Side-chain edits in a minibinder against a DUF1893 protein

The surface covered by the binder lay on a DUF1893 domain-containing protein from Lachnoclostridium. It combined loops bearing arginines and small polar residues, neighbouring strands, and helices rich in methionine and glutamine.

Target sequence: MVYSMDQKNKVTEKLKEGGYSFVLYKDGEWSTSEKRGIAPIMELLKENKELLRGAYVADKVIGKAAALLLIEGGISYLHAEIISEHAIEVLQNSNIEYEYQELVPYIVNRSGDGMCPMEETVLDVTDTKIAFELLQEKIKKMQAAMQAQNMK

Starting binder, 63 residues: SVEVEDFSPEEQAAYYFWKRNRDSFYNGRAPELVAQSAENERLMAIARELIKRYPLVFDYSYF

Structure prediction before any mutation:
Amino acid sequence: MVYSMDQKNKVTEKLKEGGYSFVLYKDGEWSTSEKRGIAPIMELLKENKELLRGAYVADKVIGKAAALLLIEGGISYLHAEIISEHAIEVLQNSNIEYEYQELVPYIVNRSGDGMCPMEETVLDVTDTKIAFELLQEKIKKMQAAMQAQNMK
Amino acid sequence: SVEVEDFSPEEQAAYYFWKRNRDSFYNGRAPELVAQSAENERLMAIARELIKRYPLVFDYSYF
């Protein structure tokens, strides 16, 4: 409600200030994270969803998964350094005001050789509650598989 | 479990190469990075192999 052009500058500048991949500002309150991907957004949806409602957000990398989760949280503004075409497809049909520095066809995985698993998981999804459930399941399965690989 | 400190010096170099350049992976510019030098190509190949074997080391938070 009481957000202005200065709030957009606050989150954009905070993101660049140091180390952060995700920043959120609302009514004098900050939430920041150095974690990339959907992790900080998922944590807020689980633990402090009300903070997301009406918030101003800046993030380094926004794919469709992150976009759907931010829509579920009801944020007001998004600044993305990197955004995918799939993310824009859902954002343009939402009430979120968004800006970005660089547009890419899709978010690439950490090996640089394929699509980000989260982007792929929700590629054909538009319902934000279904997206949340699918992404939770995907993270759980990937974490379990990675734990098994890392233990010998 | 395996940590970066358990990697050989060469493997650690590949890990830190990946970490400082990871935005180029996410925006699809890894080929430009490889084209800069043979050293970048070598480090990228090592990093990709390590990601396959030890994905938790490379980014628990990037899901």
């Amino acid at each position: 409600m009481v957000y202005s052009m200065d709030q957009k500058n606050k989150v954009t500048e905070k993101l660049k200030e140091g180390g952060y991949s995700f920043v959120l500002y609302k009514d004098g309150e900050w939430s920041t994270s150095e974690k990339r991907g959907i992790a900080p957004i998922m944590e807020l949806l689980k633990e402090n969803k009300e903070l997301l409602r009406g918030a101003y957000v800046a993030d380094k990398v926004i794919g469709k998964a992150a976009a759907l989760l931010l829509i579920e949280g009801g944020i007001s503004y998004l600044h993305a350094e990197i955004i995918s075409e799939h993310a824009i497809e859902v954002l343009q049909n939402s009430n979120i005001e968004y800006e970005y520095q660089e547009l890419v066809p899709y978010i690439v995985n950490r090996s640089g050789d394929g699509m980000c698993p989260m982007e792929e998981t929700v590629l054909d999804v538009t319902d934000t509650k279904i997206a949340f459930e699918l992404l939770q399941e995907k993270i759980k399965k990937m974490q379990a598989a990675m734990q098994a690989q890392n233990m010998k | 479990s395996v940590e970066v400190e358990d990697f050989s010096p060469e493997e650690q170099a590949a890990y830190y190469f990946w970490k400082r350049n990871r935005d180029s992976f996410y925006n699809g510019r890894a080929p430009e990075l490889v084209a800069q030098s043979a050293e970048n190509e070598r480090l990228m190949a090592i990093a990709r192999e390590l990601i396959k074997r030890y994905p938790l080391v490379f980014d628990y938070s990037y899901f």

All structures and effects on binding were computed rather than measured. Each round edited the best design so far, called the reference, and was ranked against it. The first reference was the starting binder, which could not be placed reliably on the target.

Round 1 changed S to L at position 1 and Y to L at position 26, and predicted engagement was impaired. The edits put leucine at the binder's amino terminus and removed an aromatic ring from its first helix. Neither design had a dependable pose, and the two effects could not be separated.

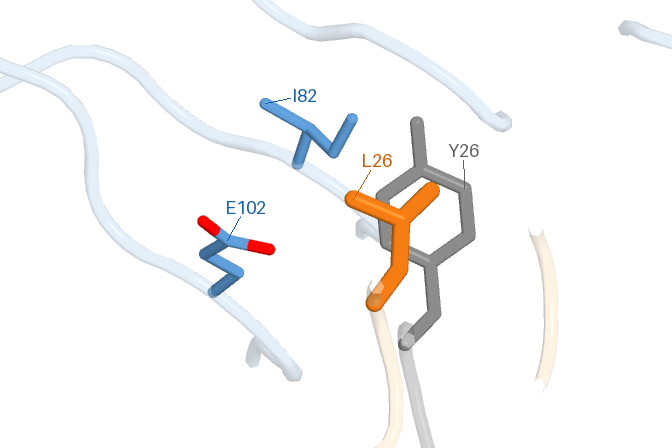
Y to L at position 26 near target I82 and E102, with the old binder overlaid on the new pose, the old side chain gray, the new one orange and target residues blue. The close-ups each come from a single predicted structure, whose polar contacts are dashed; a bond that most other predictions lack is treated as absent in the text.

Round 2 changed W to Q at position 18, and the computed verdict was a poorer binder. A large ring in the first helix gave way to a polar amide. Placement remained uncertain, so no contact explained the decline.

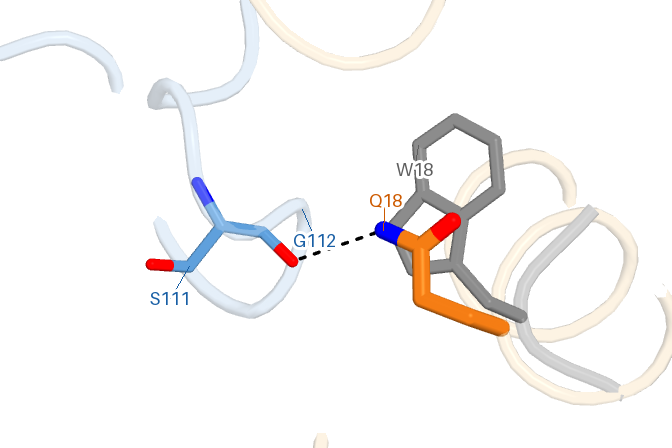
W to Q at position 18 near target S111 and G112, with the old binder overlaid on the new pose.

In round 3, with F to L at position 63, the modelled strength of binding stayed about the same. The terminal leucine rested against target R36, although the reference offered no reliable contacts for comparison. A smaller hydrophobic residue seemed tolerable in this background, but F63 was retained.

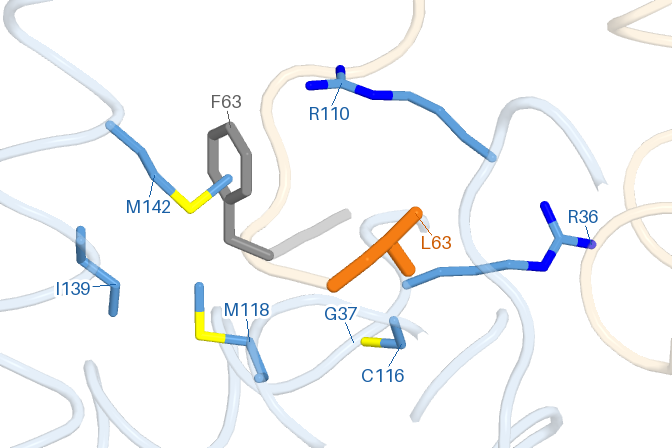
F to L at position 63, with target R36, G37, R110, C116 and M118.

Round 4 combined R to N at position 53 with S to G at position 61, and the variant was predicted to gain affinity. In its pose, binder N53 in the third helix had no consistent partner, while G61 in the terminal loop grazed target M118, I139 and M142. Glycine may have let the loop fit this hydrophobic patch, but neither edit was tested alone. Both entered the reference.

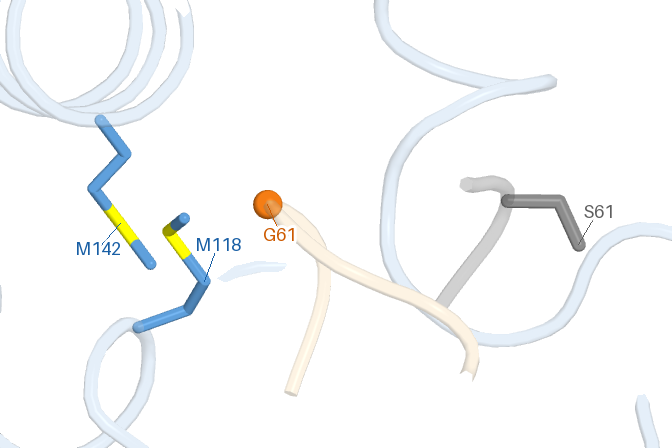
S to G at position 61 near target M118 and M142, with the old binder overlaid on the new pose.

When the binder took on R to E at position 22 and I to Q at position 51 in round 5, its expected engagement was severely impaired. Binder R22, in the first helix, had lain against target R36 despite their like charges, and I51, in the third, against target R110. Glutamate offered a complementary charge in principle, yet the variant had no reliable placement. Either edit could have been responsible.

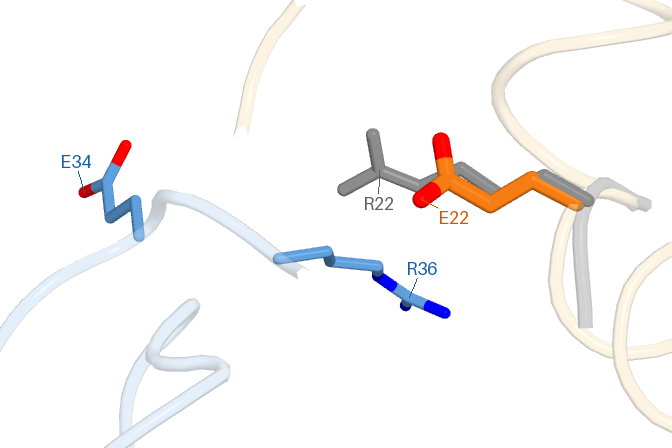
R to E at position 22, with target E34 and R36.

Round 6 changed R to S at position 22 and gave a weaker predicted binder. Serine replaced the packing against target R36 with a hydrogen bond. New contacts appeared, including binder W18 with target R110, but binder F25 came away from target R110, S111 and G112. The long arginine may have helped seat the helix enough to outweigh its repulsion.

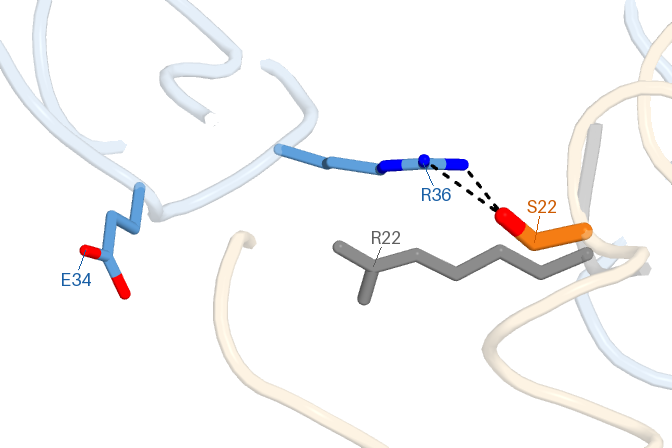
R to S at position 22, with target E34 and R36.

With D to E at position 59 in round 7, computed binding strength shrank sharply. This loop aspartate had only brushed target R36 and R110, yet lengthening it by a methylene group, with no change in charge, left the pose uncertain. Such light contacts did not explain so large a loss.

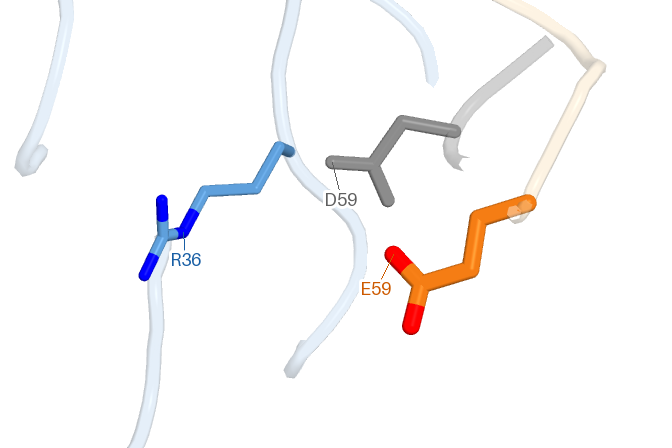
D to E at position 59, with target R36.

The round 8 variant, F to D at position 63, was predicted to lose much of its affinity. The ring had nestled among target R36, G37, V61, I107 and C116, and with aspartate no dependable pose remained. Together with the earlier tolerance of leucine, this suggested a need for hydrophobic bulk, even beside an arginine.

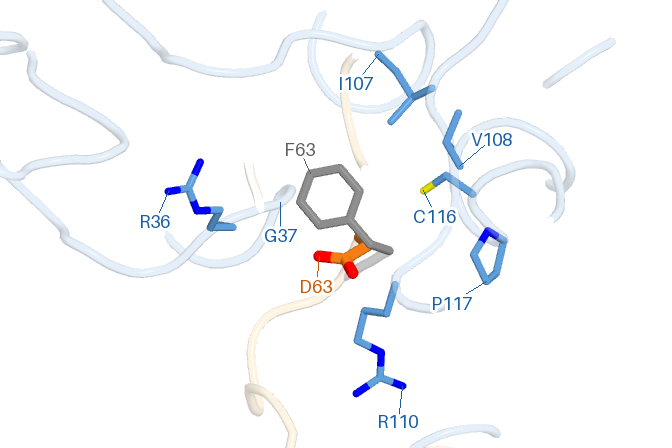
F to D at position 63, with target R36, G37, I107 and C116.

Round 9 changed L to M at position 56, and modelled engagement was preserved. Either side chain lay against target M146, as might be expected of similarly sized hydrophobic residues in a loop. The backbone of binder N53 gained a hydrogen bond to target Q149, while binder Y60 lost its bond to target M142. The reference kept leucine.

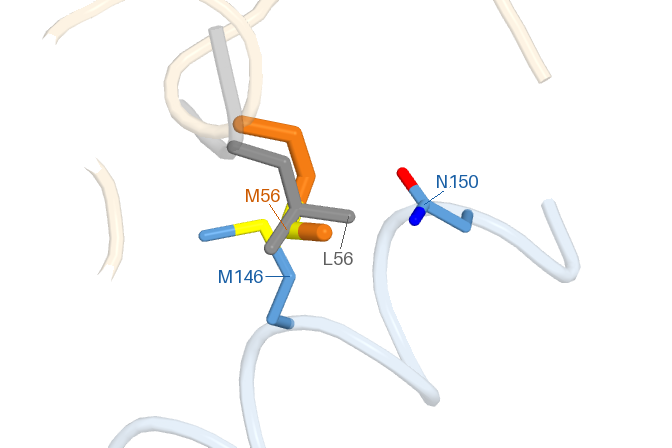
L to M at position 56, with target M146 and N150.

For round 10, Y to A at position 60, the prediction was a poorer binder. This loop tyrosine had pressed against target R110, M142 and M146 and hydrogen-bonded to the M142 backbone. Alanine offered neither a ring nor a polar group, which may explain why the placement became uncertain.

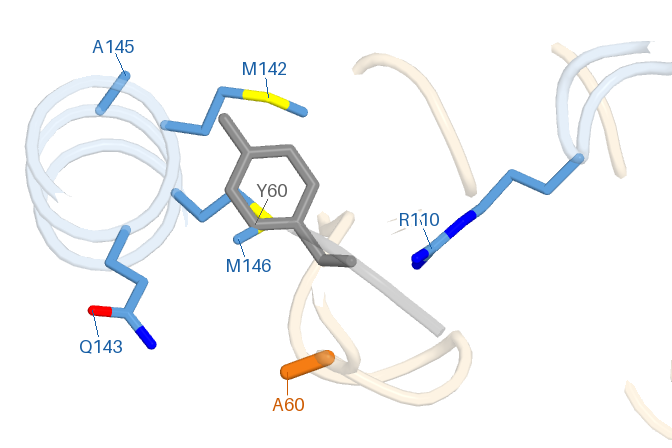
Y to A at position 60, with target R110, M142 and M146.

After V to R at position 2 in round 11, the expected strength of binding persisted. Neither residue made lasting contact from the amino-terminal loop, which probably accounted for the tolerance. A hydrogen bond appeared between binder N27 and target E102 without evident benefit, and the edit was not kept.

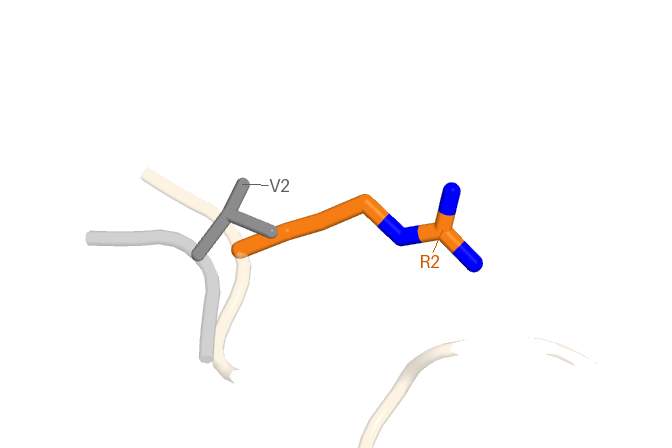
V to R at position 2, with no target residue near enough to draw.

Round 12 changed R to H at position 48, and predicted affinity fell steeply. From the third helix, arginine had hydrogen-bonded to the backbone of target S111. The shorter, stiffer histidine perhaps could not do the same, and the variant lacked a trustworthy pose.

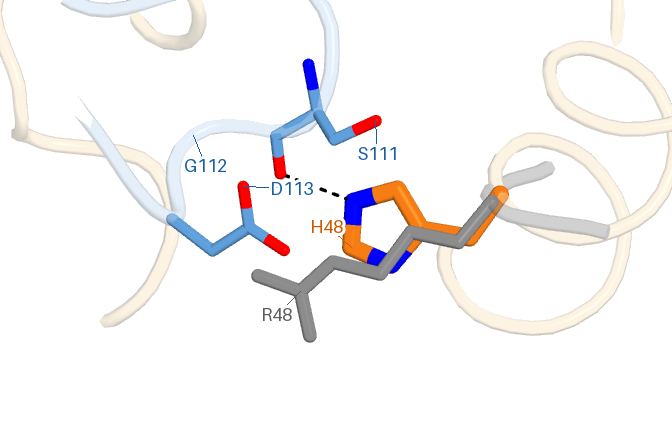
R to H at position 48, with target S111, G112 and D113.

When the binder took on Y to D at position 60 in round 13, its computed engagement was greatly enhanced. The position left target R110, M142 and M146 and settled against target R36. Binder W18 now met target R110, binder L56 reached target Q147, and the backbone of binder V2 hydrogen-bonded to target N150. Since alanine had fared worse, removing the ring was not enough. The negative charge plausibly suited R36, although no salt bridge was seen. This variant became the reference.

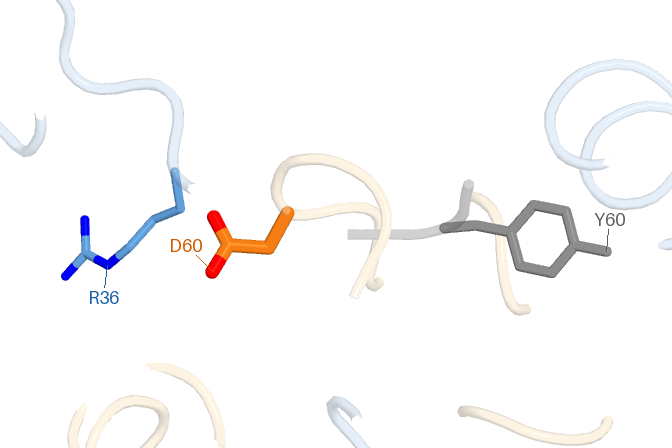
Y to D at position 60 near target R36, with the old binder overlaid on the new pose.

Round 14 changed F to I at position 25, and the modelled verdict was a weaker binder. From the first helix, phenylalanine had covered target R110, S111 and G112, whereas isoleucine only skimmed that loop. Despite gains elsewhere, binder Y62 also lost its packing with target A39, M118 and I139. A flat ring apparently fitted the loop better than a branched chain.

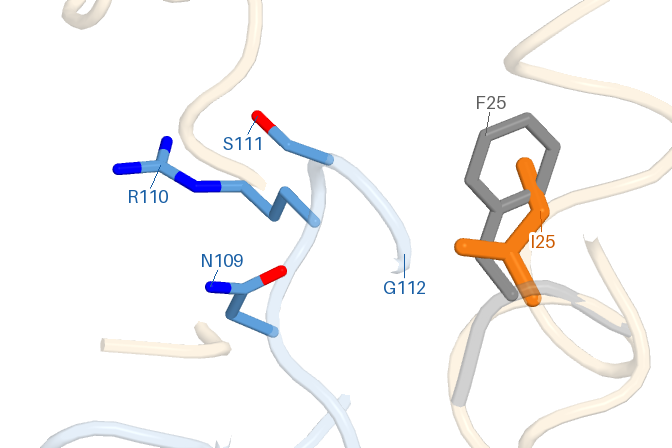
F to I at position 25, with target N109, R110, S111 and G112.

With Y to Q at position 54 in round 15, predicted binding strength dropped greatly. Both residues made only glancing contact with target N150 from the binder's terminal loop. Binder V2 lost its backbone bond to N150, and binder D23 approached the like-charged target E81. The damage may have been indirect, since the local contacts did not explain it.

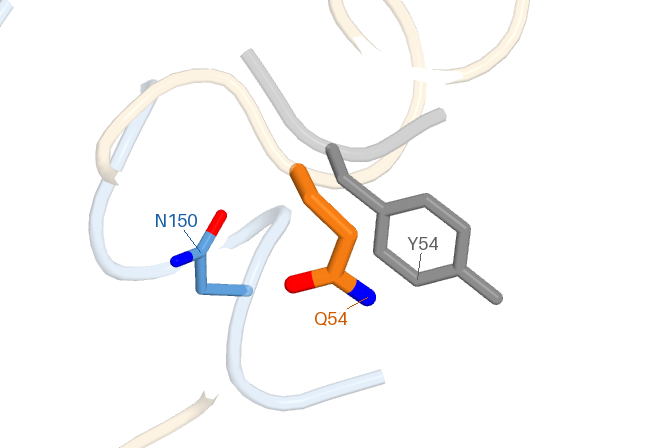
Y to Q at position 54, with target N150.

The round 16 variant, N to A at position 27, was expected to gain affinity. Both residues sat against target I82 from the end of the first helix, and a small nonpolar group probably suited that isoleucine better than an amide. Binder A30 gained contact with target G112, and binder Y62 with target M142. Although binder F25 left target R110 and S111, and binder V2 lost its bond to target N150, the edit entered the reference.

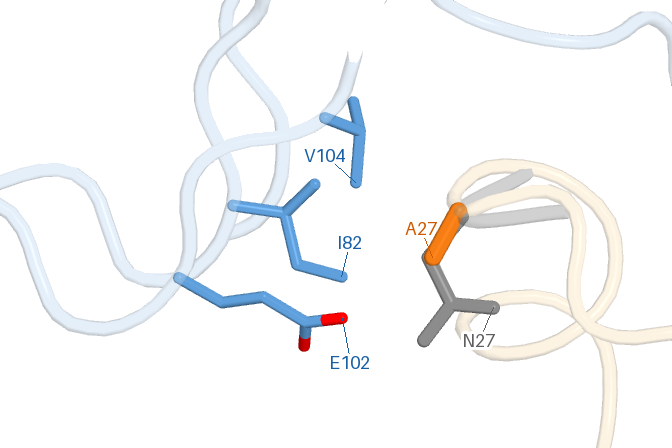
N to A at position 27, with target I82, E102 and V104.

Round 17 changed G to M at position 28, and modelled engagement was severely impaired. The loop glycine had scarcely reached target V108, whereas methionine lay across target P105, Y106 and V108. However, binder F25 and A30 both lost target G112. The added bulk may have displaced its neighbours or strained a turn suited to glycine.

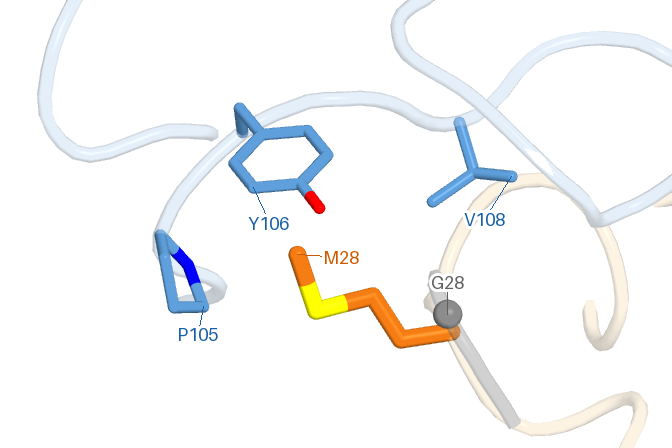
G to M at position 28, with target P105, Y106 and V108.

Round 18 paired R to N at position 48 with Y to W at position 62, and the prediction was a much poorer binder. Asparagine kept the hydrogen bond to the backbone of target S111. In the terminal loop, tryptophan reached target M146 but lost tyrosine's contact with target A39 and hydrogen bond to target Q143. Binder G61 gained backbone bonds to target I38 and A39, while binder F25 and A30 left target G112. The loss could not be assigned to either edit, and neither was kept.

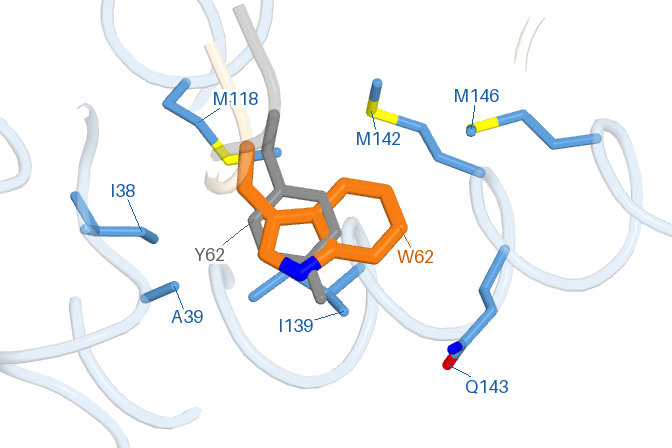
Y to W at position 62, with target A39, M118, I139, M142, Q143 and M146.

The best design was that of round 16, which ranked far above the start in predicted binding and had a confidently modelled interface. It carried N to A at position 27, R to N at 53, Y to D at 60 and S to G at 61.

Final sequence: SVEVEDFSPEEQAAYYFWKRNRDSFYAGRAPELVAQSAENERLMAIARELIKNYPLVFDDGYF

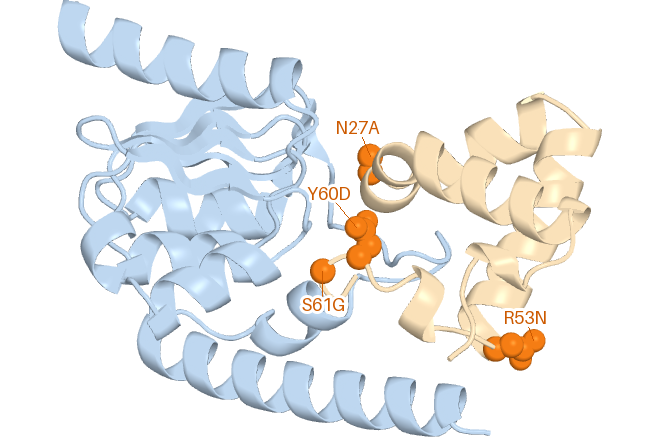
The final complex, with the target pale blue, the binder pale orange and side chains that differ from the start as orange spheres.

Overall, the predictions favored a terminal loop with hydrophobic bulk at binder position 63 against target V61 and I107, leucine or methionine at 56 against target M146, and aspartate at 60 beside target R36. Binder Y62 covered the patch around target M118, I139 and M142, while binder G61 and N53 were supported only as a pair. Along the target loop from V108 to G112, the favored binder residues were aromatic W18 and F25, with R48 supplying a hydrogen bond and Y26 and I51 adding packing. Alanine suited position 27 beside target I82, and binder D23 and R29 formed modelled salt bridges with target R36 and E102, respectively.

The predictions disfavored aspartate at binder position 63, alanine at 60, bulk at 28, histidine at 48, a longer acid at 59, and the tested replacements of R22 and Y54. They also cautioned against judging an edit by its own contacts, since a new hydrogen bond or wider packing could accompany a poorer fit elsewhere.